The target is a 4'-phosphopantetheinyl transferase domain-containing protein from Roseateles.

Target sequence: MNTSALMPVLFWPTEAVDPCASVFVLALRLDAALPRPQARAQLRTALRAALAARLRLPAEGITLNAAPGQTPRLEGPGISPSIGLSFSHEAGLSLAAVNLLGPVGLDVVRDETPPDWQAVAQDYLGPQVAAVLQAQEFPAAWAAHEARLKFHGQALSEWQAEMAQPPWLAACHCQALHLPPGWVGSLALPAGQQVPGAASV

Starting nanobody, numbered sequentially along the chain: QVQLQESGGGLVQAGGSLRLSCAASGFTFKYGPMGWYRQAPGKEREFVAWIFHDGSTEYADSVKGRFTISRDNAKNTVYLQMNSLKPEDTAVYYCARGIFYPRIRKIYWGQGTQVTVSS

This is the structural model for those sequences.
């Protein structure tokens, strides 16, 4: 049984962040019709509260800079500039990943494979992945690819040969998220950094 | 190796009709959105029409009611029926293949075919 391979996801405010965790993924279930700016605002509020609790800092001292198209950053007294953040939004589900030890990438997508997925895989995931990927695996492969891009602070772009090379590829590893049916997600962490679920074994 | 080859362009009098065709190869045609764009001299390339895998269509306001996009998946061909042509429809018309997915908008282009509408 391979349950240790899935990254736990904490549904706020019901589930609390482990006070010893160096990495966590926070989720909000939201109305699927909620506009994206409002989903972003609610996620930021929840994340600030979760970070205040995890770091034992006043929430008002935690500044989150998360303009669209820019890597999110934390600032404030007692806050390390090396803390990694990554956000991802889908209709009905918004996620934030925190890595207290360094960079992190996060992506969530609907568990739906578009009819033209093979063309998307060829152009964005690369010829080696596209040659072996099955239709049902496409959402997970896409989420992992986007998580790696975010880990590297890169915008979505077409496949490039350096993405198969060790400086880019081996810098991080991806972990599937434990999500409810209908969504698939991935978390990218620095190579060699243990994930909470995997560390317990 | 997406290949798109347009045909059917030419010179036509205002009020006339033309039918453009685009033969496609190098991808699984029936799943991909197909479309037409046009570019008049000195202007930016502009959208004309899309047809999606489910048969739904989109048109630029300037061509609604006059142009009809259709596809034949058995022949890997997309068509643009252009009626009631006006001199302002004069342009190079480009066949387009779209790859759309959240945060992706990629378009492959054909070589173009000239349409000239004389007054």
């Amino acid at each position: 049984m391979n349950t240790s391979a899935l990254m736990p996801v904490l549904f706020w405010p019901t589930e609390a962040v482990d006070p010893c965790a160096s990495v966590f993924v926070l989720a909000l279930r939201l109305d699927a019709a909620l506009p994206r700016p409002q989903a972003r605002a609610q996620l930021r509020t929840a994340l600030r509260a979760a970070l205040a609790a995890r770091l034992r800092l006043p929430a008002e001292g935690i500044t989150l800079n998360a303009a669209p198209g820019q890597t999110p950053r934390l600032e404030g007294p007692g806050i390390s500039p090396s803390i990694g953040l990554s956000f991802s939004h889908e209709a009905g589900l918004s996620l934030a990943a925190v890595n207290l030890l360094g960079p992190v990438g996060l992506d969530v997508v609907r568990d739906e494979t578009p009819p033209d997925w093979q063309a998307v895989a060829q152009d964005y995931l690369g010829p080696q992945v596209a040659a072996v990927l099955q239709a049902q695996e496409f959402p997970a492969a896409w989420a992992a690819h986007e998580a790696r891009l975010k880990f590297h602070g890169q915008a979505l772009s077409e496949w490039q040969a350096e993405m198969a090379q060790p400086p880019w590829l081996a810098a991080c590893h991806c972990q599937a998220l434990h999500l409810p049916p209908g969504w698939v997600g991935s978390l990218a962490l620095p190579a060699g950094q243990q994930v909470p679920g995997a560390a317990s074994v | 190796q997406v290949q798109l080859q347009e045909s059917g362009g030419g010179l036509v009098q205002a009020g006339g009709s033309l039918r453009l065709s685009c033969a496609a190869s190098g991808f699984t045609f029936k799943y991909g959105p197909m479309g037409w764009y046009r570019q008049a001299p000195g202007k930016e390339r502009e959208f004309v029409a899309w047809i999606f895998h489910d048969g739904s269509t989109e048109y630029a306001d300037s061509v609604k009611g006059r142009f009809t996009i259709s596809r034949d998946n058995a022949k890997n061909t997309v068509y643009l029926q252009m009626n009631s042509l006006k001199p302002e429809d004069t342009a190079v018309y480009y066949c387009a293949r779209g790859i759309f997915y959240p945060r992706i908008r990629k378009i492959y282009w054909g070589q173009g075919t000239q349409v000239t509408v004389s007054s």

All structures and binding outcomes here come from prediction rather than measurement.

## Trial 1: Y31F

Following Y31F in the binder's CDR1, predicted binding is greatly reduced relative to the starting design, which serves as the initial reference. Y31 rests against target P115 and D116, whereas the mutant cannot be placed reliably on the target. Phenylalanine keeps the ring and lacks only the hydroxyl, which suggests that a polar group matters beside the acidic D116.

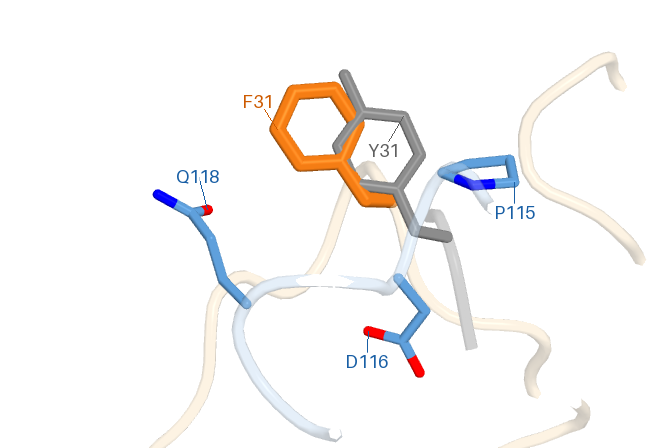
Y31F near target P115, D116 and Q118, with the old side chain in gray, the new one in orange and target residues in blue. These views use one predicted model apiece and draw its polar contacts as dashes; the text counts only contacts that most of the models share.

## Trial 2: H53L

With H53L in place in CDR2, modelled binding is much weaker than for the reference. H53 lies against target P115, and with leucine no convincing complex forms. Flat rings often stack well on proline, so a branched aliphatic side chain may be the wrong shape here. The reference stands.

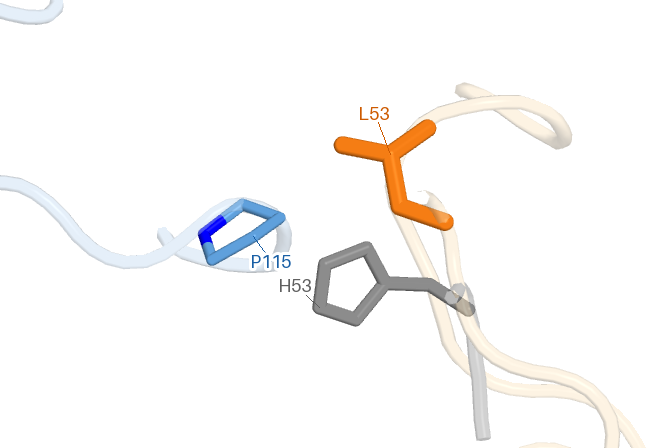
H53L beside target P115.

## Trial 3: Y31N

The Y31N mutant looks like an improvement in the prediction and becomes the reference. Asparagine keeps the contacts with target P115 and D116, although binder I99 eases away from target A119 and V120. The contacts alone do not explain the gain. Taken with Y31F, the result suggests that polarity counts for more than an aromatic ring at position 31.

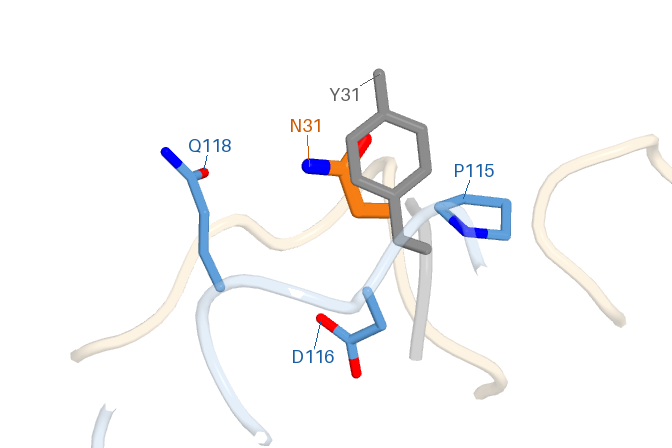
Y31N with target P115, D116 and Q118.

## Trial 4: I99R

Following I99R in CDR3, computed binding falls sharply, and the mutation is dropped. In the reference, I99 only grazes target D116, A119, V120 and D123; the mutant has no dependable binding pose. The nearby aspartates might seem to invite arginine, but a long, charged side chain probably fits poorly over the nonpolar A119 and V120.

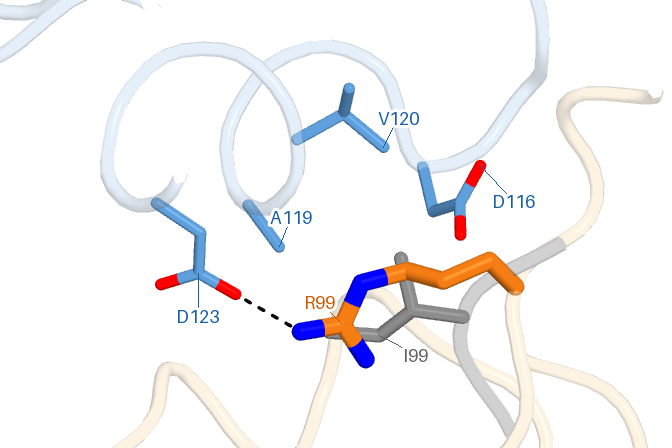
I99R among target D116, A119, V120 and D123.

## Trial 5: G32A and H53Y

With G32A in CDR1 and H53Y in CDR2, predicted binding is stronger than for the reference, and both are carried forward. Alanine, like glycine, only brushes target D116, while tyrosine takes over the histidine's contact with target P115. Binder I99 also settles back onto target A119 and V120. A broader ring on the proline or a less flexible CDR1 could help, but this trial cannot separate the two.

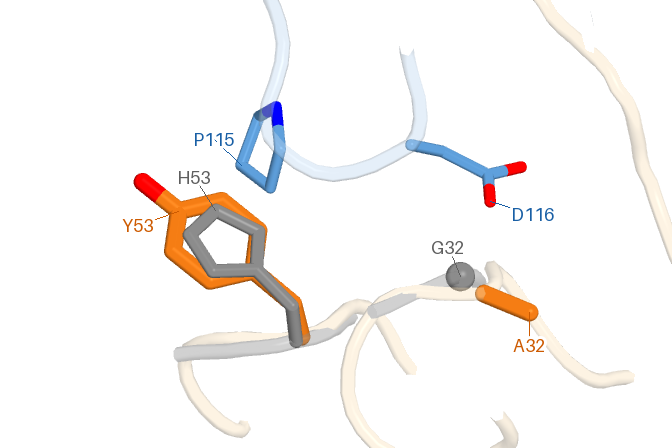
G32A and H53Y near target P115 and D116.

## Trial 6: Y108V

The Y108V mutant, altered at the end of CDR3, is a predicted step forward and becomes the reference. Binder Y108 forms a hydrogen bond with target D123, whereas valine makes no lasting contact with the target. That bond appears dispensable, though its loss does not explain why the design improves.

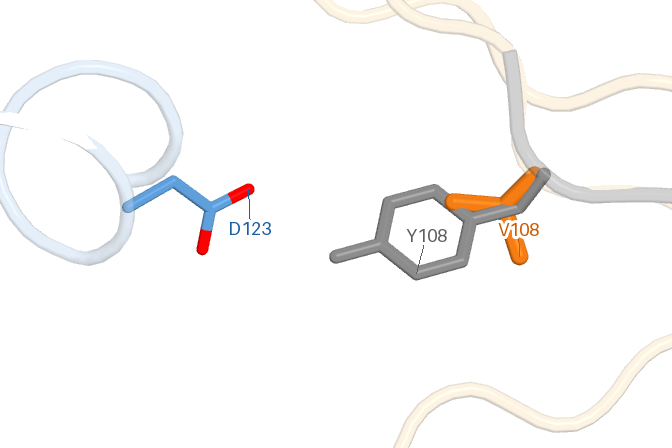
Y108V near target D123.

## Trial 7: N31Y and Y101F

Following N31Y in CDR1 and Y101F in CDR3, expected binding is greatly reduced, and neither is kept. In the reference, N31 touches target P115 and D116 and now hydrogen bonds to the P115 backbone, while Y101 nestles among target P114, V120, F138 and W142. The double mutant finds no reliable placement. Losing the asparagine's hydrogen bond, the hydroxyl of Y101 or both could be responsible.

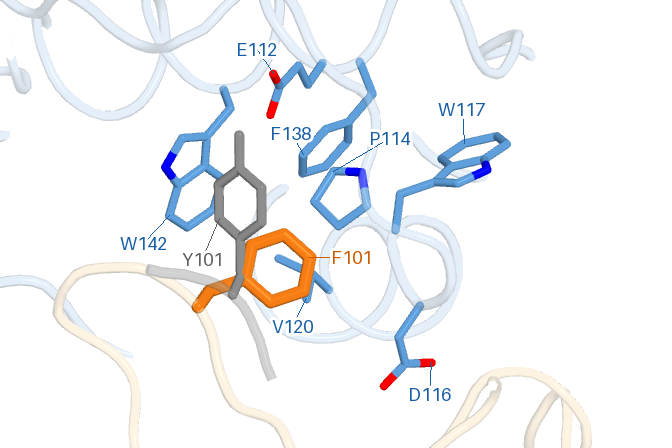
Y101F with surrounding target residues, including P114, V120, F138 and W142.

## Trial 8: I99T and K106A

With I99T and K106A in CDR3, modelled binding is far weaker than for the reference, which stays as it is. I99 covers target A119 and V120, and K106 forms salt bridges with target D123 and E158. The mutant yields no trustworthy complex. Threonine offers less nonpolar surface and alanine removes the positive charge, so either could be costly.

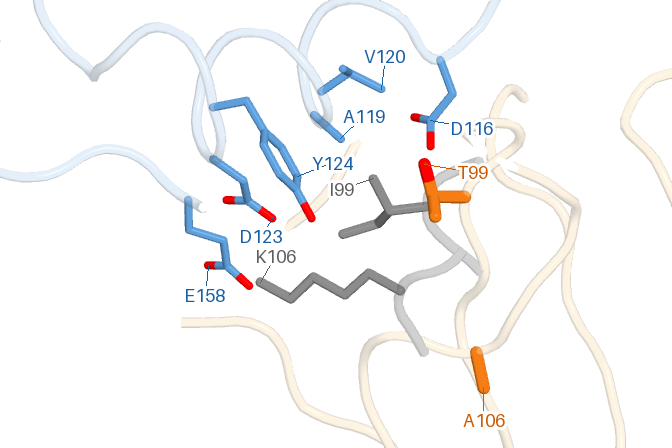
I99T and K106A laid onto the reference's pose, near target A119, V120, D123 and E158.

## Trial 9: I104K

Honestly, the I104K mutant looks like a large step backward in the prediction, and it is set aside. I104, in CDR3, sits against the rings of target Y124 and W142, and with lysine the binding pose becomes uncertain. The likely cost is burying a charge where a hydrophobic side chain fits, even though the wider site is acidic.

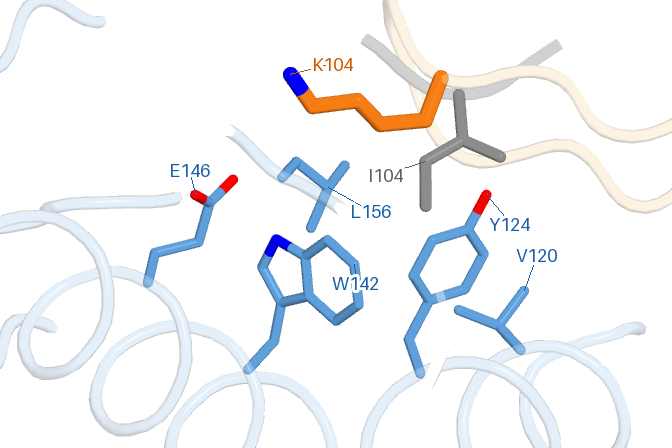
I104K beside target Y124, W142, E146 and L156.

## Trial 10: P102R

Following P102R in CDR3, predicted binding is enhanced, and the mutant becomes the reference. Proline has no persistent contact with the target. Arginine forms salt bridges with target E90, D107 and E146, hydrogen bonds to the backbone of target V108 and lies along target V109. Binder I104 also gains contact with target L156. Arginine seems well matched to this spot, with a long stem to cross the valine and a charged tip that several acidic groups can share.

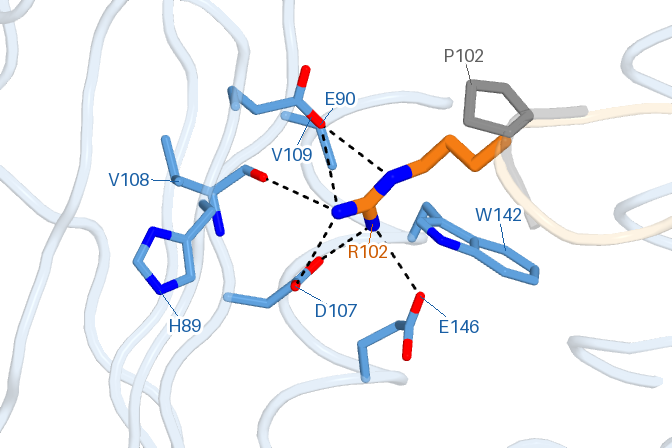
P102R with target E90, D107, V108, V109 and E146.

## Trial 11: R103P

With R103P in CDR3, computed binding is weaker than for the reference, so R103 stays. Proline preserves the contact with target L156 but gives up the salt bridge to target E146. The neighbouring binder R102 also loses its hold on target D107, V108 and V109. Besides removing a charge, proline may constrain the loop in a way that misdirects R102.

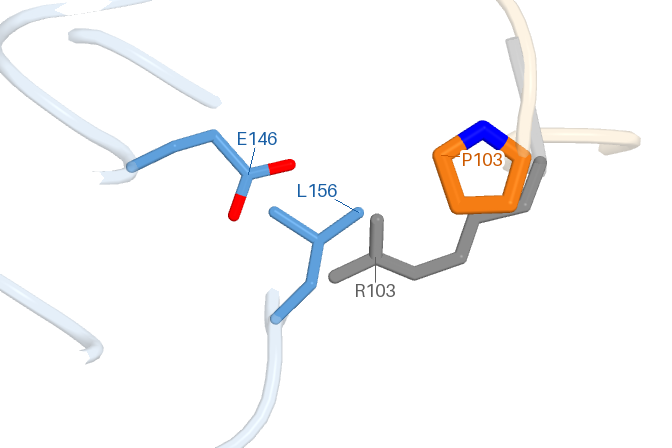
R103P next to target E146 and L156.

## Trial 12: A32G

The A32G mutant looks like a step backward in the model, and alanine is retained. Either residue only skims target D116, but with glycine, binder N31 loses its contact with that aspartate. This reversal isolates one of the mutations from trial 5 and indicates that alanine contributes in its own right, perhaps by steadying CDR1.

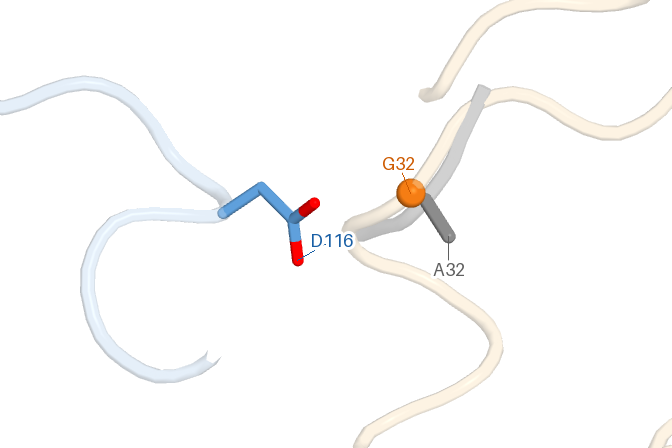
A32G near target D116.

## Trial 13: A32S

Following A32S, predicted binding is reduced, and the reference is unchanged. Serine makes the same glancing contact with target D116 as alanine, so the contacts offer no explanation. With both glycine and serine faring worse, a small nonpolar side chain may best support the local shape of the loop.

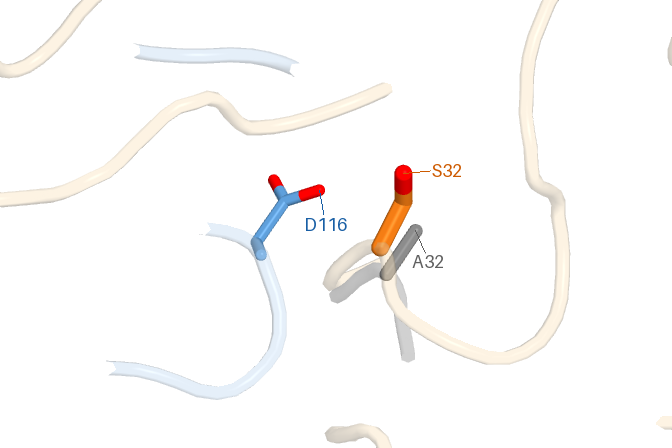
A32S near target D116.

## Trial 14: F100M

With F100M in CDR3, expected binding is about the same as for the reference, which keeps F100. Phenylalanine and methionine both have only marginal contact with target V120. The position seems to contribute little directly, which would explain why one large hydrophobic residue can stand in for another.

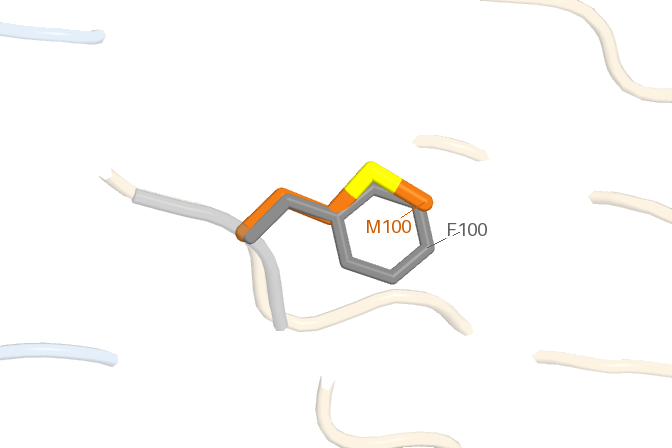
F100M, with no target residue close enough to be drawn.

## Trial 15: R102N

The R102N mutant looks like a major setback for predicted binding and is not kept. R102 engages target E90, D107, V108, V109 and E146, whereas the asparagine variant has no credible docked arrangement. A short, neutral side chain presumably cannot reach the acidic cluster or offset its charge. Earlier designs do dock with proline here, however, so lost salt bridges may be only part of the reason.

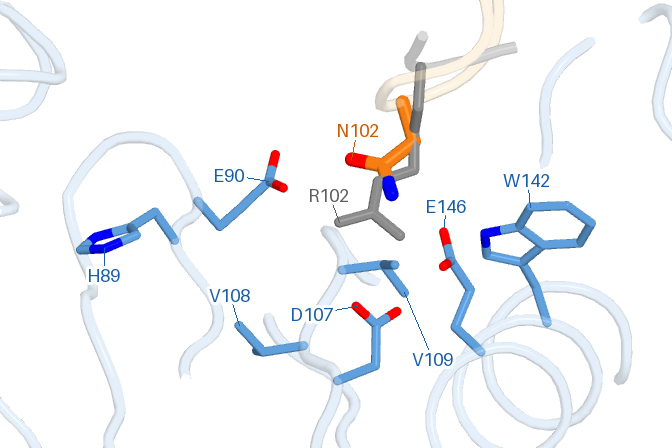
R102N with target E90, D107, V108, V109 and E146.

## Trial 16: R102K

Following R102K, modelled binding is essentially unaltered, and arginine remains in the reference. Lysine keeps the salt bridge with target E90 and the contact with target V109, but lacks the links to target D107, E146 and the V108 backbone. Binder N31 also slips off target D116. A positive charge on a long side chain therefore seems to matter more than arginine's full network.

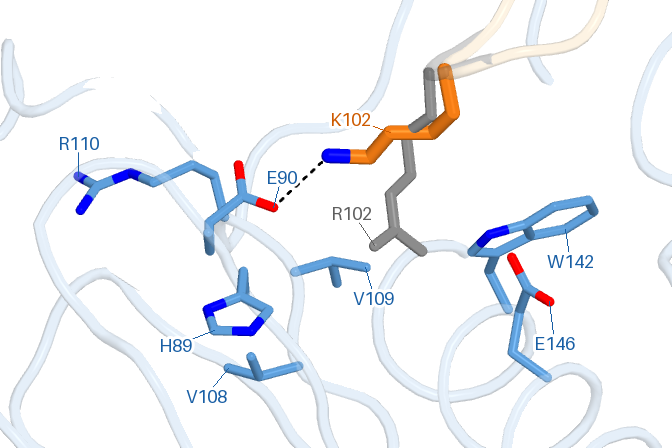
R102K with target E90, V108, V109 and E146.

## Trial 17: Y53K and Y101F

With Y53K in CDR2 and Y101F in CDR3, predicted binding is much weaker than for the reference, and neither is adopted. Lysine still meets target P115, and phenylalanine still sits among target P114, V120, F138 and W142. Elsewhere, binder N31 parts from target D116 and binder I99 from target V120, hinting at a looser fit. Y101F appears in both this trial and trial 7, which casts suspicion on losing the hydroxyl, but it is never tested alone.

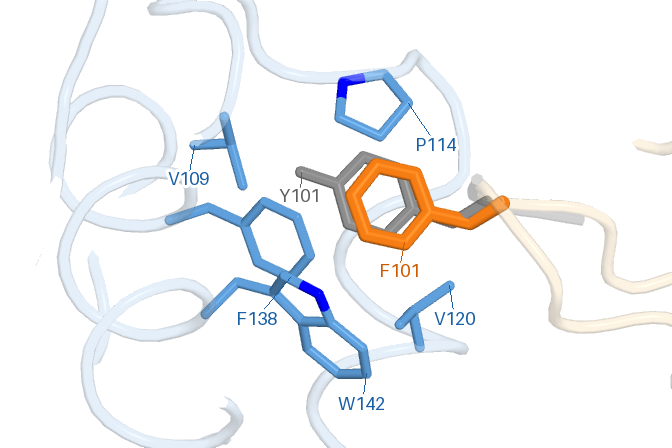
Y101F among target V109, P114, V120, F138 and W142.

## The best design

The best design in the series is the reference set in trial 10. It carries Y31N, G32A, H53Y, P102R and Y108V, has a confidently modelled interface and is predicted to bind far better than the starting nanobody.

Final sequence: QVQLQESGGGLVQAGGSLRLSCAASGFTFKNAPMGWYRQAPGKEREFVAWIFYDGSTEYADSVKGRFTISRDNAKNTVYLQMNSLKPEDTAVYYCARGIFYRRIRKIVWGQGTQVTVSS

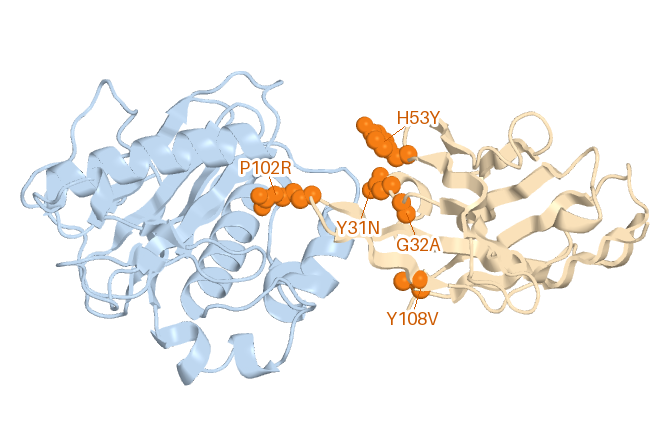
The whole final complex, with the target in pale blue, the binder in pale orange and side chains that differ from the start as orange spheres.

## What this target wants from a binder

The predictions favor a CDR3 that brings long, positively charged side chains to the target's acidic residues. At binder position 102, arginine reaches target E90, D107 and E146, and lysine does about as well with a sparser network. Binder R103 pairs with target E146, K106 with target D123 and E158, and R97 with target D116. The evidence is firmest for 102 and 103, since K106 is changed only alongside another mutation and R97 is never varied.

Between those charges, the predictions favor hydrophobic and aromatic side chains: binder I99 over target A119 and V120, I104 against target Y124, W142 and L156, and Y101 among target P114, V120, F138 and W142. Tyrosine is the safer choice at 101. Around target P115 and D116, the preferred binder combination is a polar asparagine at 31, alanine at 32 and a ring at 53, although tyrosine's advantage over histidine is not isolated. Binder position 100 tolerates methionine, and 108 does better with valine than with tyrosine.

The predictions argue against a positive charge at binder positions 99 or 104, phenylalanine at 31, glycine or serine at 32, leucine at 53, asparagine at 102 and proline at 103. Although the site is acidic, added charge is expected to help where it reaches the carboxylates without displacing a hydrophobic contact.